# Reading the interface of a minibinder against a DUF503 protein

The binder covers a patch of β-strands, bordered by a loop and a helix, on a DUF503 domain-containing protein from Actinomycetes. This surface mixes acidic side chains and arginines with a few hydrophobic residues. The 89-residue minibinder meets it mainly through helices 2 and 4.

Target sequence: MAGRSTVTSHRPAGGVSGARPVLPDPVLARRHWVDARGRVGVKVFTGTLCADVRLGAVRSLKEKRSTIRPIVAEIQRRFSVSVAETGYHDLYRRAEIGVAVVSGEARQCRDVLDAVERLLASRPEIEILDVRRQLFSADD

Starting binder: MSEAEEIVRDAIELGKEMAREGGPMSKSQKKRKDRILNKEQEVNLGEVSKSLLREALEAVKESARKNAGKDRYKESVSKYIAEILEEAL

Computed backbone of the complex, before any changes:
């Protein structure tokens, strides 16, 4: 039997974690905590973005670092995120920039990552070739 | 077939697929993009015949045109590969 469930696998009937049957309306089908006032506790969400970027005029790894470092620093200054160059370290015309954000709301993760993507898209010294995003709840 | 010729043939196939197929890049298209972009600095594309280089350039320029205003990442990848091929010509 496959022990690992994905979003595409069957969902167990009932048994929503964090929800107790005593509540008349199980507003929480999604793994949330219920506080003492009966209000839904908010899960911790993590959003990630990996940007595959080109560096047009760069011809050495030293020039690449000089191009990428200010961009990473700007993202760190403007957003409450973790950010780093995460791939293609040995290629001078290409980089991967990885970003992670934590919030009590999934929408806020998406909004922050949208803003980071817009910042990256605004920089003339790089061009985005692809973006990969994921959203995780903290209860994994 | 040389590594340079393989890269140029990858560019032909990727350009034709991205021009033909709607939506975001598929997993296989992304892998082909990665092969091209990871290897282009290591090979001498100037050793590839000019007719094959021009065929690849035509395919990726068509992809850039078809994806302009529709899929910005396919457009950007296509334009970058076109620049690589133009440098070899």
């Amino acid at each position: 039997m496959a022990g690992r469930s994905t979003v595409t696998s069957h969902r167990p009937a009932g048994g929503v974690s964090g929800a107790r049957p005593v509540l008349p309306d199980p507003v929480l089908a999604r793994r949330h905590w219920v506080d003492a006032r009966g209000r839904v506790g908010v899960k911790v969400f993590t959003g990630t973005l990996c940007a595959d970027v080109r560096l047009g005029a760069v011809r050495s790894l030293k020039e690449k670092r000089s191009t990428i470092r200010p961009i990473v620093a700007e993202i760190q200054r403007r957003f409450s995120v973790s950010v780093a160059e995460t791939g293609y370290h040995d290629l001078y015309r290409r980089a991967e920039i990885g970003v992670a954000v934590v919030s009590g709301e999934a929408r806020q993760c998406r909004d922050v990552l949208d803003a980071v993507e817009r910042l990256l898209a605004s920089r003339p010294e790089i061009e985005i070739l692809d973006v990969r995003r994921q959203l995780f709840s903290a209860d994994d | 077939m040389s590594e340079a010729e393989e890269i140029v043939r990858d560019a032909i196939e990727l350009g034709k697929e991205m021009a033909r197929e709607g939506g975001p890049m598929s997993k296989s298209q992304k892998k082909r993009k990665d092969r091209i972009l990871n290897k282009e600095q290591e090979v001498n594309l100037g050793e590839v015949s000019k007719s094959l280089l021009r065929e690849a350039l035509e395919a990726v320029k068509e992809s850039a045109r078809k994806n302009a205003g529709k899929d910005r990442y396919k457009e950007s990848v296509s334009k970058y590969i076109a620049e690589i091929l133009e440098e070899a010509l």

All structures and outcomes here come from computation, and none has been measured in an experiment. Each trial alters the running best and is compared with it, and only improvements are carried forward.

## Trial 1: N38H

Should we expect N38H to leave binding intact, or change it?

Result: Predicted binding is left about intact. N38, on binder helix 2, rests against target L91 and hydrogen-bonds to target R94. Histidine only grazes R94, suggesting that the asparagine's contacts are dispensable here.

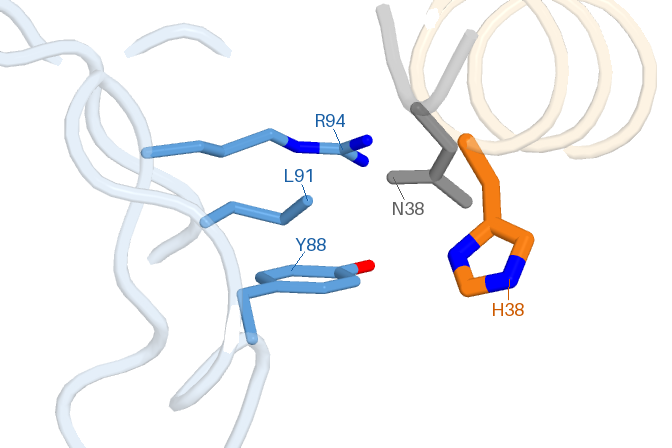
N38H near target Y88, L91 and R94, with the old side chain gray, the new one orange and target residues blue. These views use one predicted model apiece and draw its polar contacts as dashes; some don't hold up in repeat predictions, and the text doesn't count them.

## Trial 2: K33L

True or false: K33L would boost the binder's affinity.

Result: False; predicted affinity goes down. K33, on binder helix 2, forms salt bridges with target D52 and D130, despite the positive R94 nearby. Leucine makes no lasting contact, and binder M25 and K30 stop packing against D130. This acidic pair probably needs a positive partner.

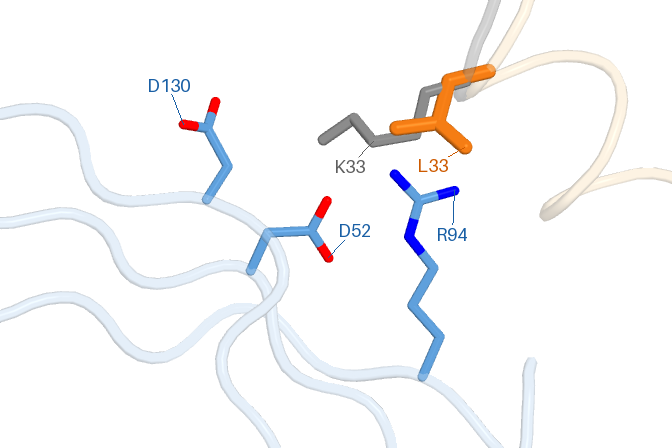
K33L beside target D52, R94 and D130.

## Trial 3: N38E

Does N38E leave binding unchanged?

Result: Yes, computed binding is essentially unchanged. Glutamate gives up target L91 and R94 and leans on target Y88 instead. Once again, the hydrogen bond to R94 disappears without an evident cost.

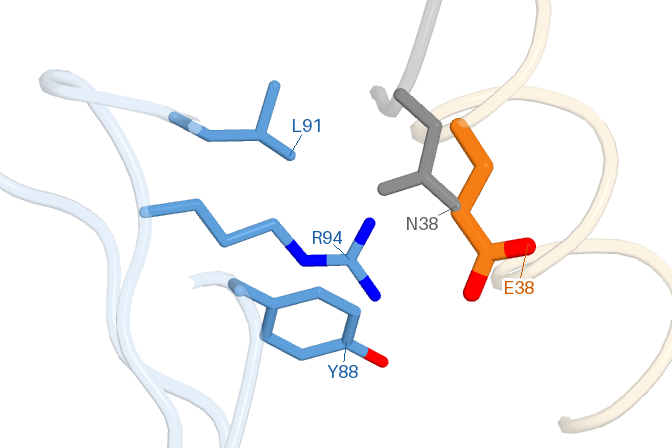
N38E with target Y88, L91 and R94.

## Trial 4: Y73H

Consider Y73H. Does it raise, lower, or preserve binding?

Result: It roughly preserves predicted binding. Y73, on binder helix 4, lies along the target strand from I128 to V131 and hydrogen-bonds to target E117. Histidine's smaller ring loses that bond but keeps the strand contacts, which may matter more.

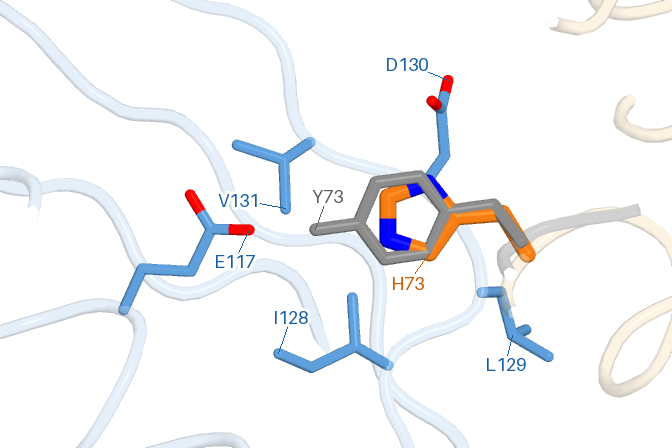
Y73H with target E117 and I128 through V131.

## Trial 5: S76I

Should we expect binding to stay intact with S76I, or to change?

Result: Predicted binding changes greatly, for the worse. S76, on binder helix 4, sits against target E127 and hydrogen-bonds to it. Isoleucine adds branched bulk and removes the hydroxyl. Either could be responsible, but the variant cannot be placed reliably on the target.

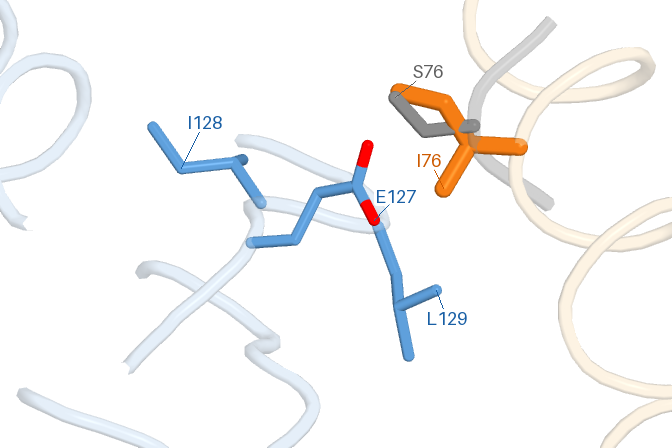
S76I near target E127, I128 and L129.

## Trial 6: S76E

True or false: S76E would strengthen binding.

Result: False; modelled affinity falls steeply. No trustworthy bound arrangement emerges, so the new contacts are unknown, though glutamate could repel target E127. With both a hydrophobic and a charged replacement faring badly, serine's small size or its hydroxyl seems important.

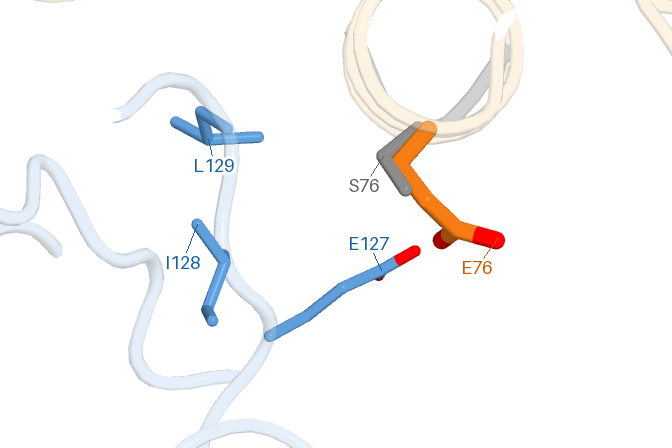
S76E overlaid on the running best's pose, with target E127, I128 and L129.

## Trial 7: E83V

Does E83V leave binding unchanged?

Result: No, predicted binding goes down. E83, on binder helix 4, forms a salt bridge with target R54, whereas the short, neutral valine finds no stable partner. New hydrogen bonds from binder Q41 and S76 to the target backbone apparently fail to compensate.

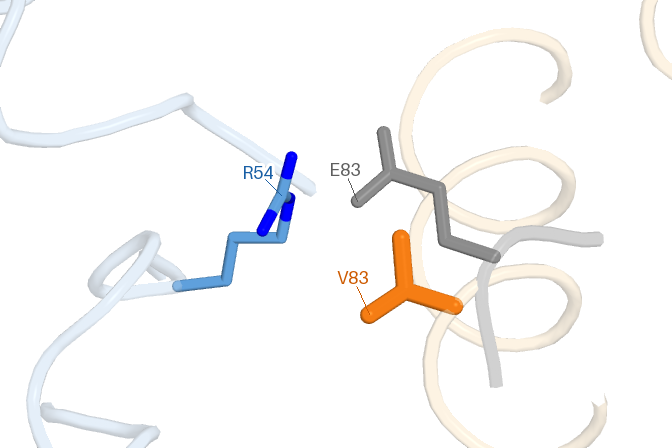
E83V opposite target R54.

## Trial 8: M25Y+Y80F

Consider M25Y+Y80F. Does the pair raise, lower, or preserve binding?

Result: It raises predicted binding and becomes the running best. In a binder loop, Y25 keeps methionine's contact with target D130 and adds a hydrogen bond to the backbone of target L129. On helix 4, F80 sheds the hydroxyl, stays against target R54 and L129, and also touches R93. Binder K30 and K33 lose their salt bridges to D130. Since the replacements arrive together, neither can take the credit alone.

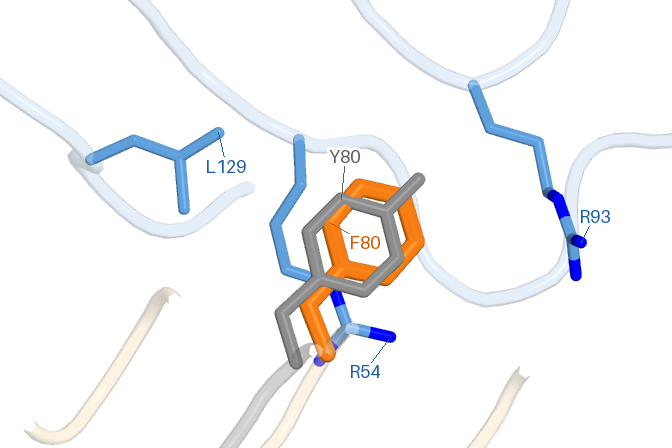
Y80F among target R54, R93 and L129.

## Trial 9: K33N

Should we expect K33N to leave binding intact, or change it?

Result: Computed binding becomes much worse. Asparagine loses lysine's salt bridge to target D52, while binder Y25 loses its contacts and Y73 its bond to target E117. Binder K30 pairs with D52 instead, without rescuing the design. Polarity alone seems insufficient at position 33.

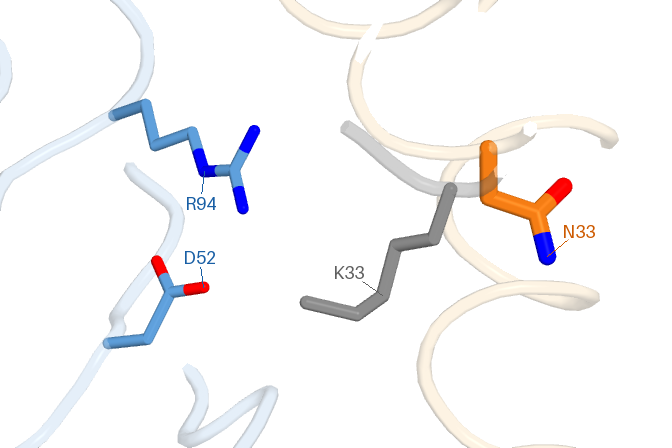
K33N beside target D52 and R94.

## Trial 10: F80H

True or false: F80H would boost affinity for the target.

Result: False; affinity is predicted to drop. Histidine hydrogen-bonds to target R54 and touches E127, but leaves L129 and R93. The salt bridges from binder E83 and E87 also vanish. A hydrophobic ring that reaches L129, as both tyrosine and phenylalanine do, probably suits this site better.

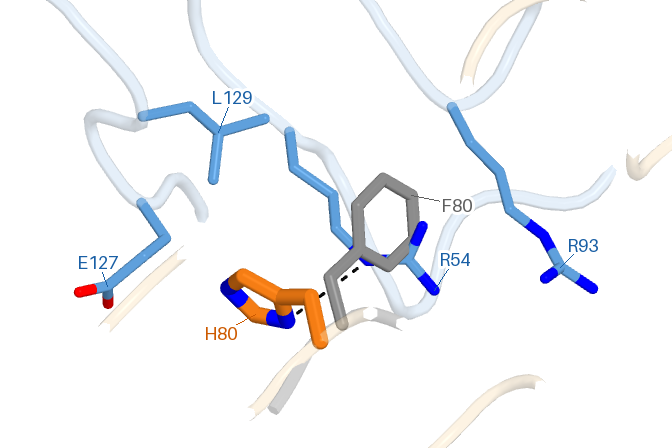
F80H with target R54, R93, E127 and L129.

## Trial 11: D34W+Q41L

Does D34W+Q41L leave binding unchanged?

Result: No, predicted binding falls sharply. On binder helix 2, D34 forms a salt bridge with target R94, while Q41 touches target L91 and Y92 and hydrogen-bonds to the Y92 backbone. The hydrophobic replacements cannot reproduce those polar bonds. However, the variant's placement is uncertain, and neither replacement can be singled out.

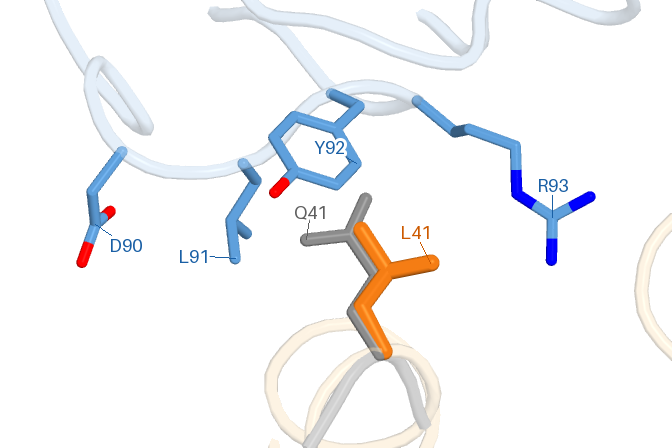
Q41L overlaid on the running best's pose, with target D90 through R93.

## Trial 12: Q41F

Consider Q41F. Does it raise, lower, or preserve binding?

Result: It lowers modelled binding. Phenylalanine rests on target R93 but abandons L91 and Y92, including the backbone hydrogen bond. Binder E40 also loses its salt bridge to R93. This target loop appears to prefer a flexible, polar partner.

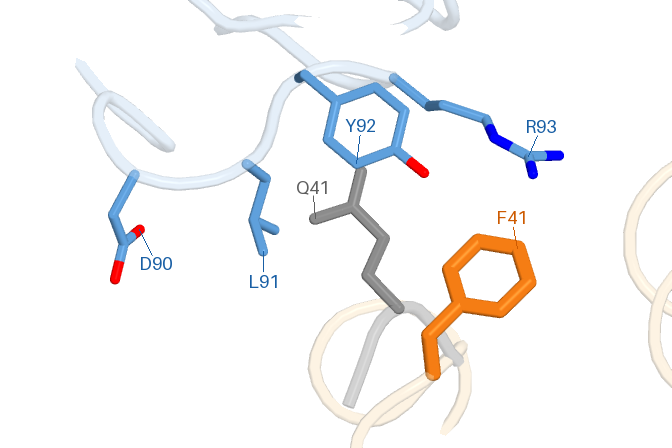
Q41F beside target D90 through R93.

## Trial 13: Y73R

Should we expect Y73R to change binding, or leave it intact?

Result: Predicted binding stays about intact. Arginine gives up target E117, I128 and L129, but forms a salt bridge with D130 and a hydrogen bond to the V131 backbone. This different hold on the strand may offset the losses, which include binder Y25's contacts.

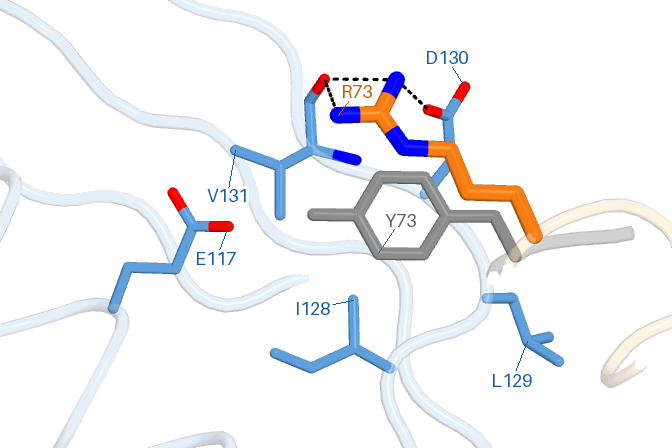
Y73R with target E117 and I128 through V131.

## Trial 14: Q41E

True or false: Q41E would boost the binder's affinity.

Result: False; computed affinity stays about level. Glutamate, close to glutamine in shape, keeps the contacts with target L91 and Y92, which supports a preference for polar side chains here. Added packing and a backbone hydrogen bond at target R93 bring no clear gain.

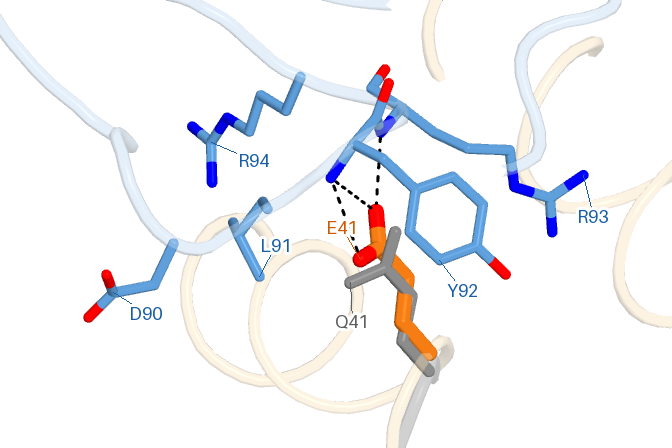
Q41E beside target D90 through R94.

## Trial 15: K33W+Y73I

Does K33W+Y73I leave binding unchanged?

Result: No, predicted binding goes far down. Tryptophan loses the salt bridge to target D52 and finds no lasting substitute. Isoleucine retains only target D130 among tyrosine's partners. Both losses plausibly hurt, though their shares cannot be separated.

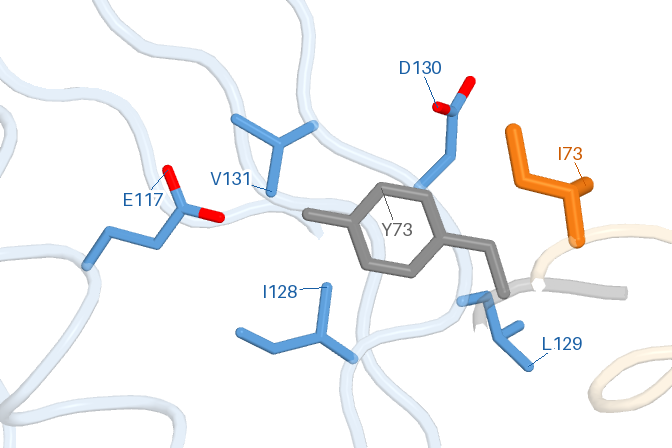
Y73I with target E117 and I128 through V131.

## Trial 16: K31E

Consider K31E. Does it raise, lower, or preserve binding?

Result: It raises computed binding, so K31E joins the running best. At this position on binder helix 2, neither lysine nor glutamate touches the target consistently, and the contacts do not explain the gain. An effect on overall charge or helix stability is possible.

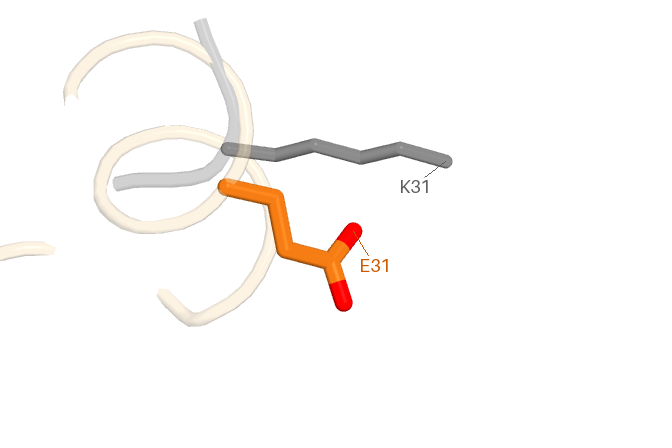
K31E, with no target residue near enough to draw.

## Trial 17: N38D

Should we expect N38D to leave binding intact, or change it?

Result: Predicted binding changes, much for the worse. Aspartate turns the hydrogen bond with target R94 into a salt bridge but loses contact with target Y88 and L91. Binder Y25 and Q41 also lose bonds to the target backbone. Histidine and glutamate are tolerated in the starting design, so neither lost packing nor negative charge readily explains this. A charge held on a shorter side chain, near binder D34 and the new E31, may disturb the helix.

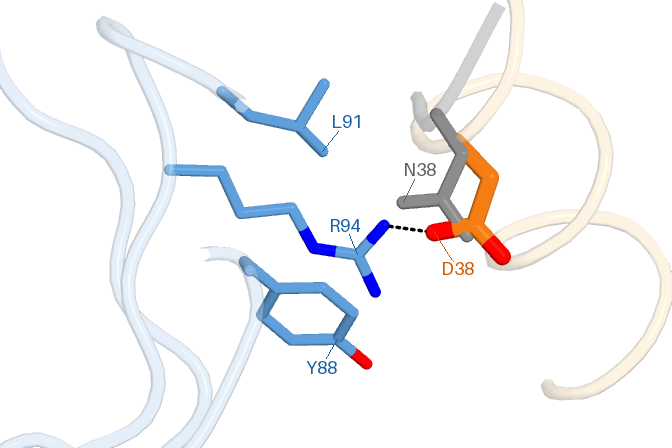
N38D with target Y88, L91 and R94.

## Trial 18: Y73V

True or false: Y73V would strengthen binding.

Result: False; predicted affinity drops heavily. Valine touches target L129 and D130 but misses E117, I128 and V131. The tolerated histidine and arginine both reach V131, whereas valine and isoleucine do not, so reach along this strand may be what counts.

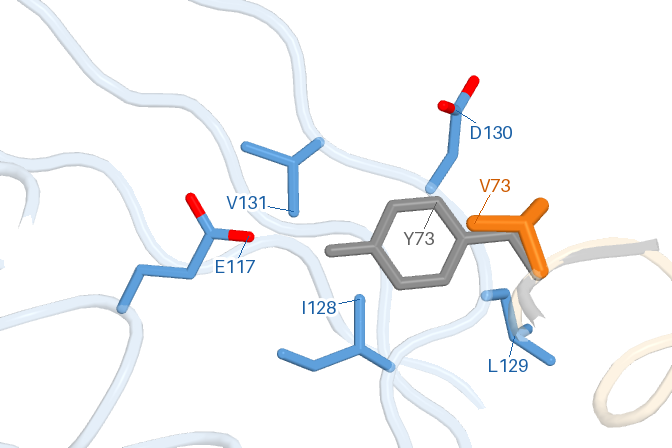
Y73V with target E117 and I128 through V131.

## Trial 19: K30R

Does K30R leave binding unchanged?

Result: No, predicted binding goes up, and K30R is kept. On binder helix 2, lysine only brushes target D130. Arginine forms a salt bridge with it and lies against target R132 despite their like charges, as flat guanidinium groups can. Binder K33 also regains its bridge to D130. These gains seem to outweigh the contacts that binder N38 and Q41 lose at the target loop.

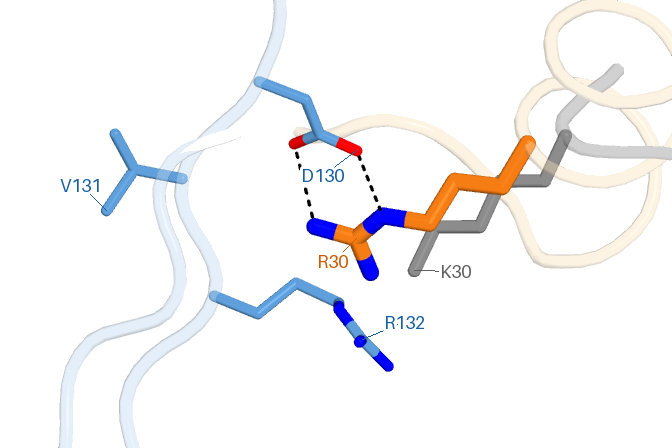
K30R beside target D130, V131 and R132.

## What this target wants from a binder

The overall best design carries M25Y+K30R+K31E+Y80F. It has a confidently modelled interface and is predicted to bind far better than the start.

Final sequence: MSEAEEIVRDAIELGKEMAREGGPYSKSQRERKDRILNKEQEVNLGEVSKSLLREALEAVKESARKNAGKDRYKESVSKFIAEILEEAL

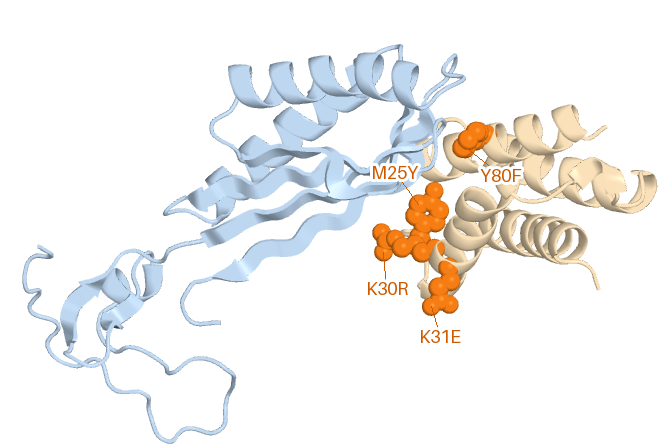
The final complex, with the target pale blue, the binder pale orange and side chains that differ from the start as orange spheres.

On binder helix 2, the predictions favor long, positive side chains facing target D52 and D130: arginine at 30 and lysine at 33. Position 41 suits glutamine or glutamate beside the target loop, and glutamate is favored at 31 for reasons the contacts leave open. Acidic binder residues meet the target's arginines, with D34 opposite R94, E40 and E87 opposite R93, and E83 opposite R54, although only E83 is tested alone.

On helix 4, they favor the small, polar serine at 76 beside target E127, a hydrophobic aromatic ring at 80 against target L129, and tyrosine, histidine or arginine at 73 to reach target V131. Binder Y25 and F80 are supported as a pair.

The predictions argue against uncharged replacements at binder position 33, aspartate at 38, hydrophobic residues at 41, β-branched residues at 73, larger residues at 76, histidine at 80 and valine at 83.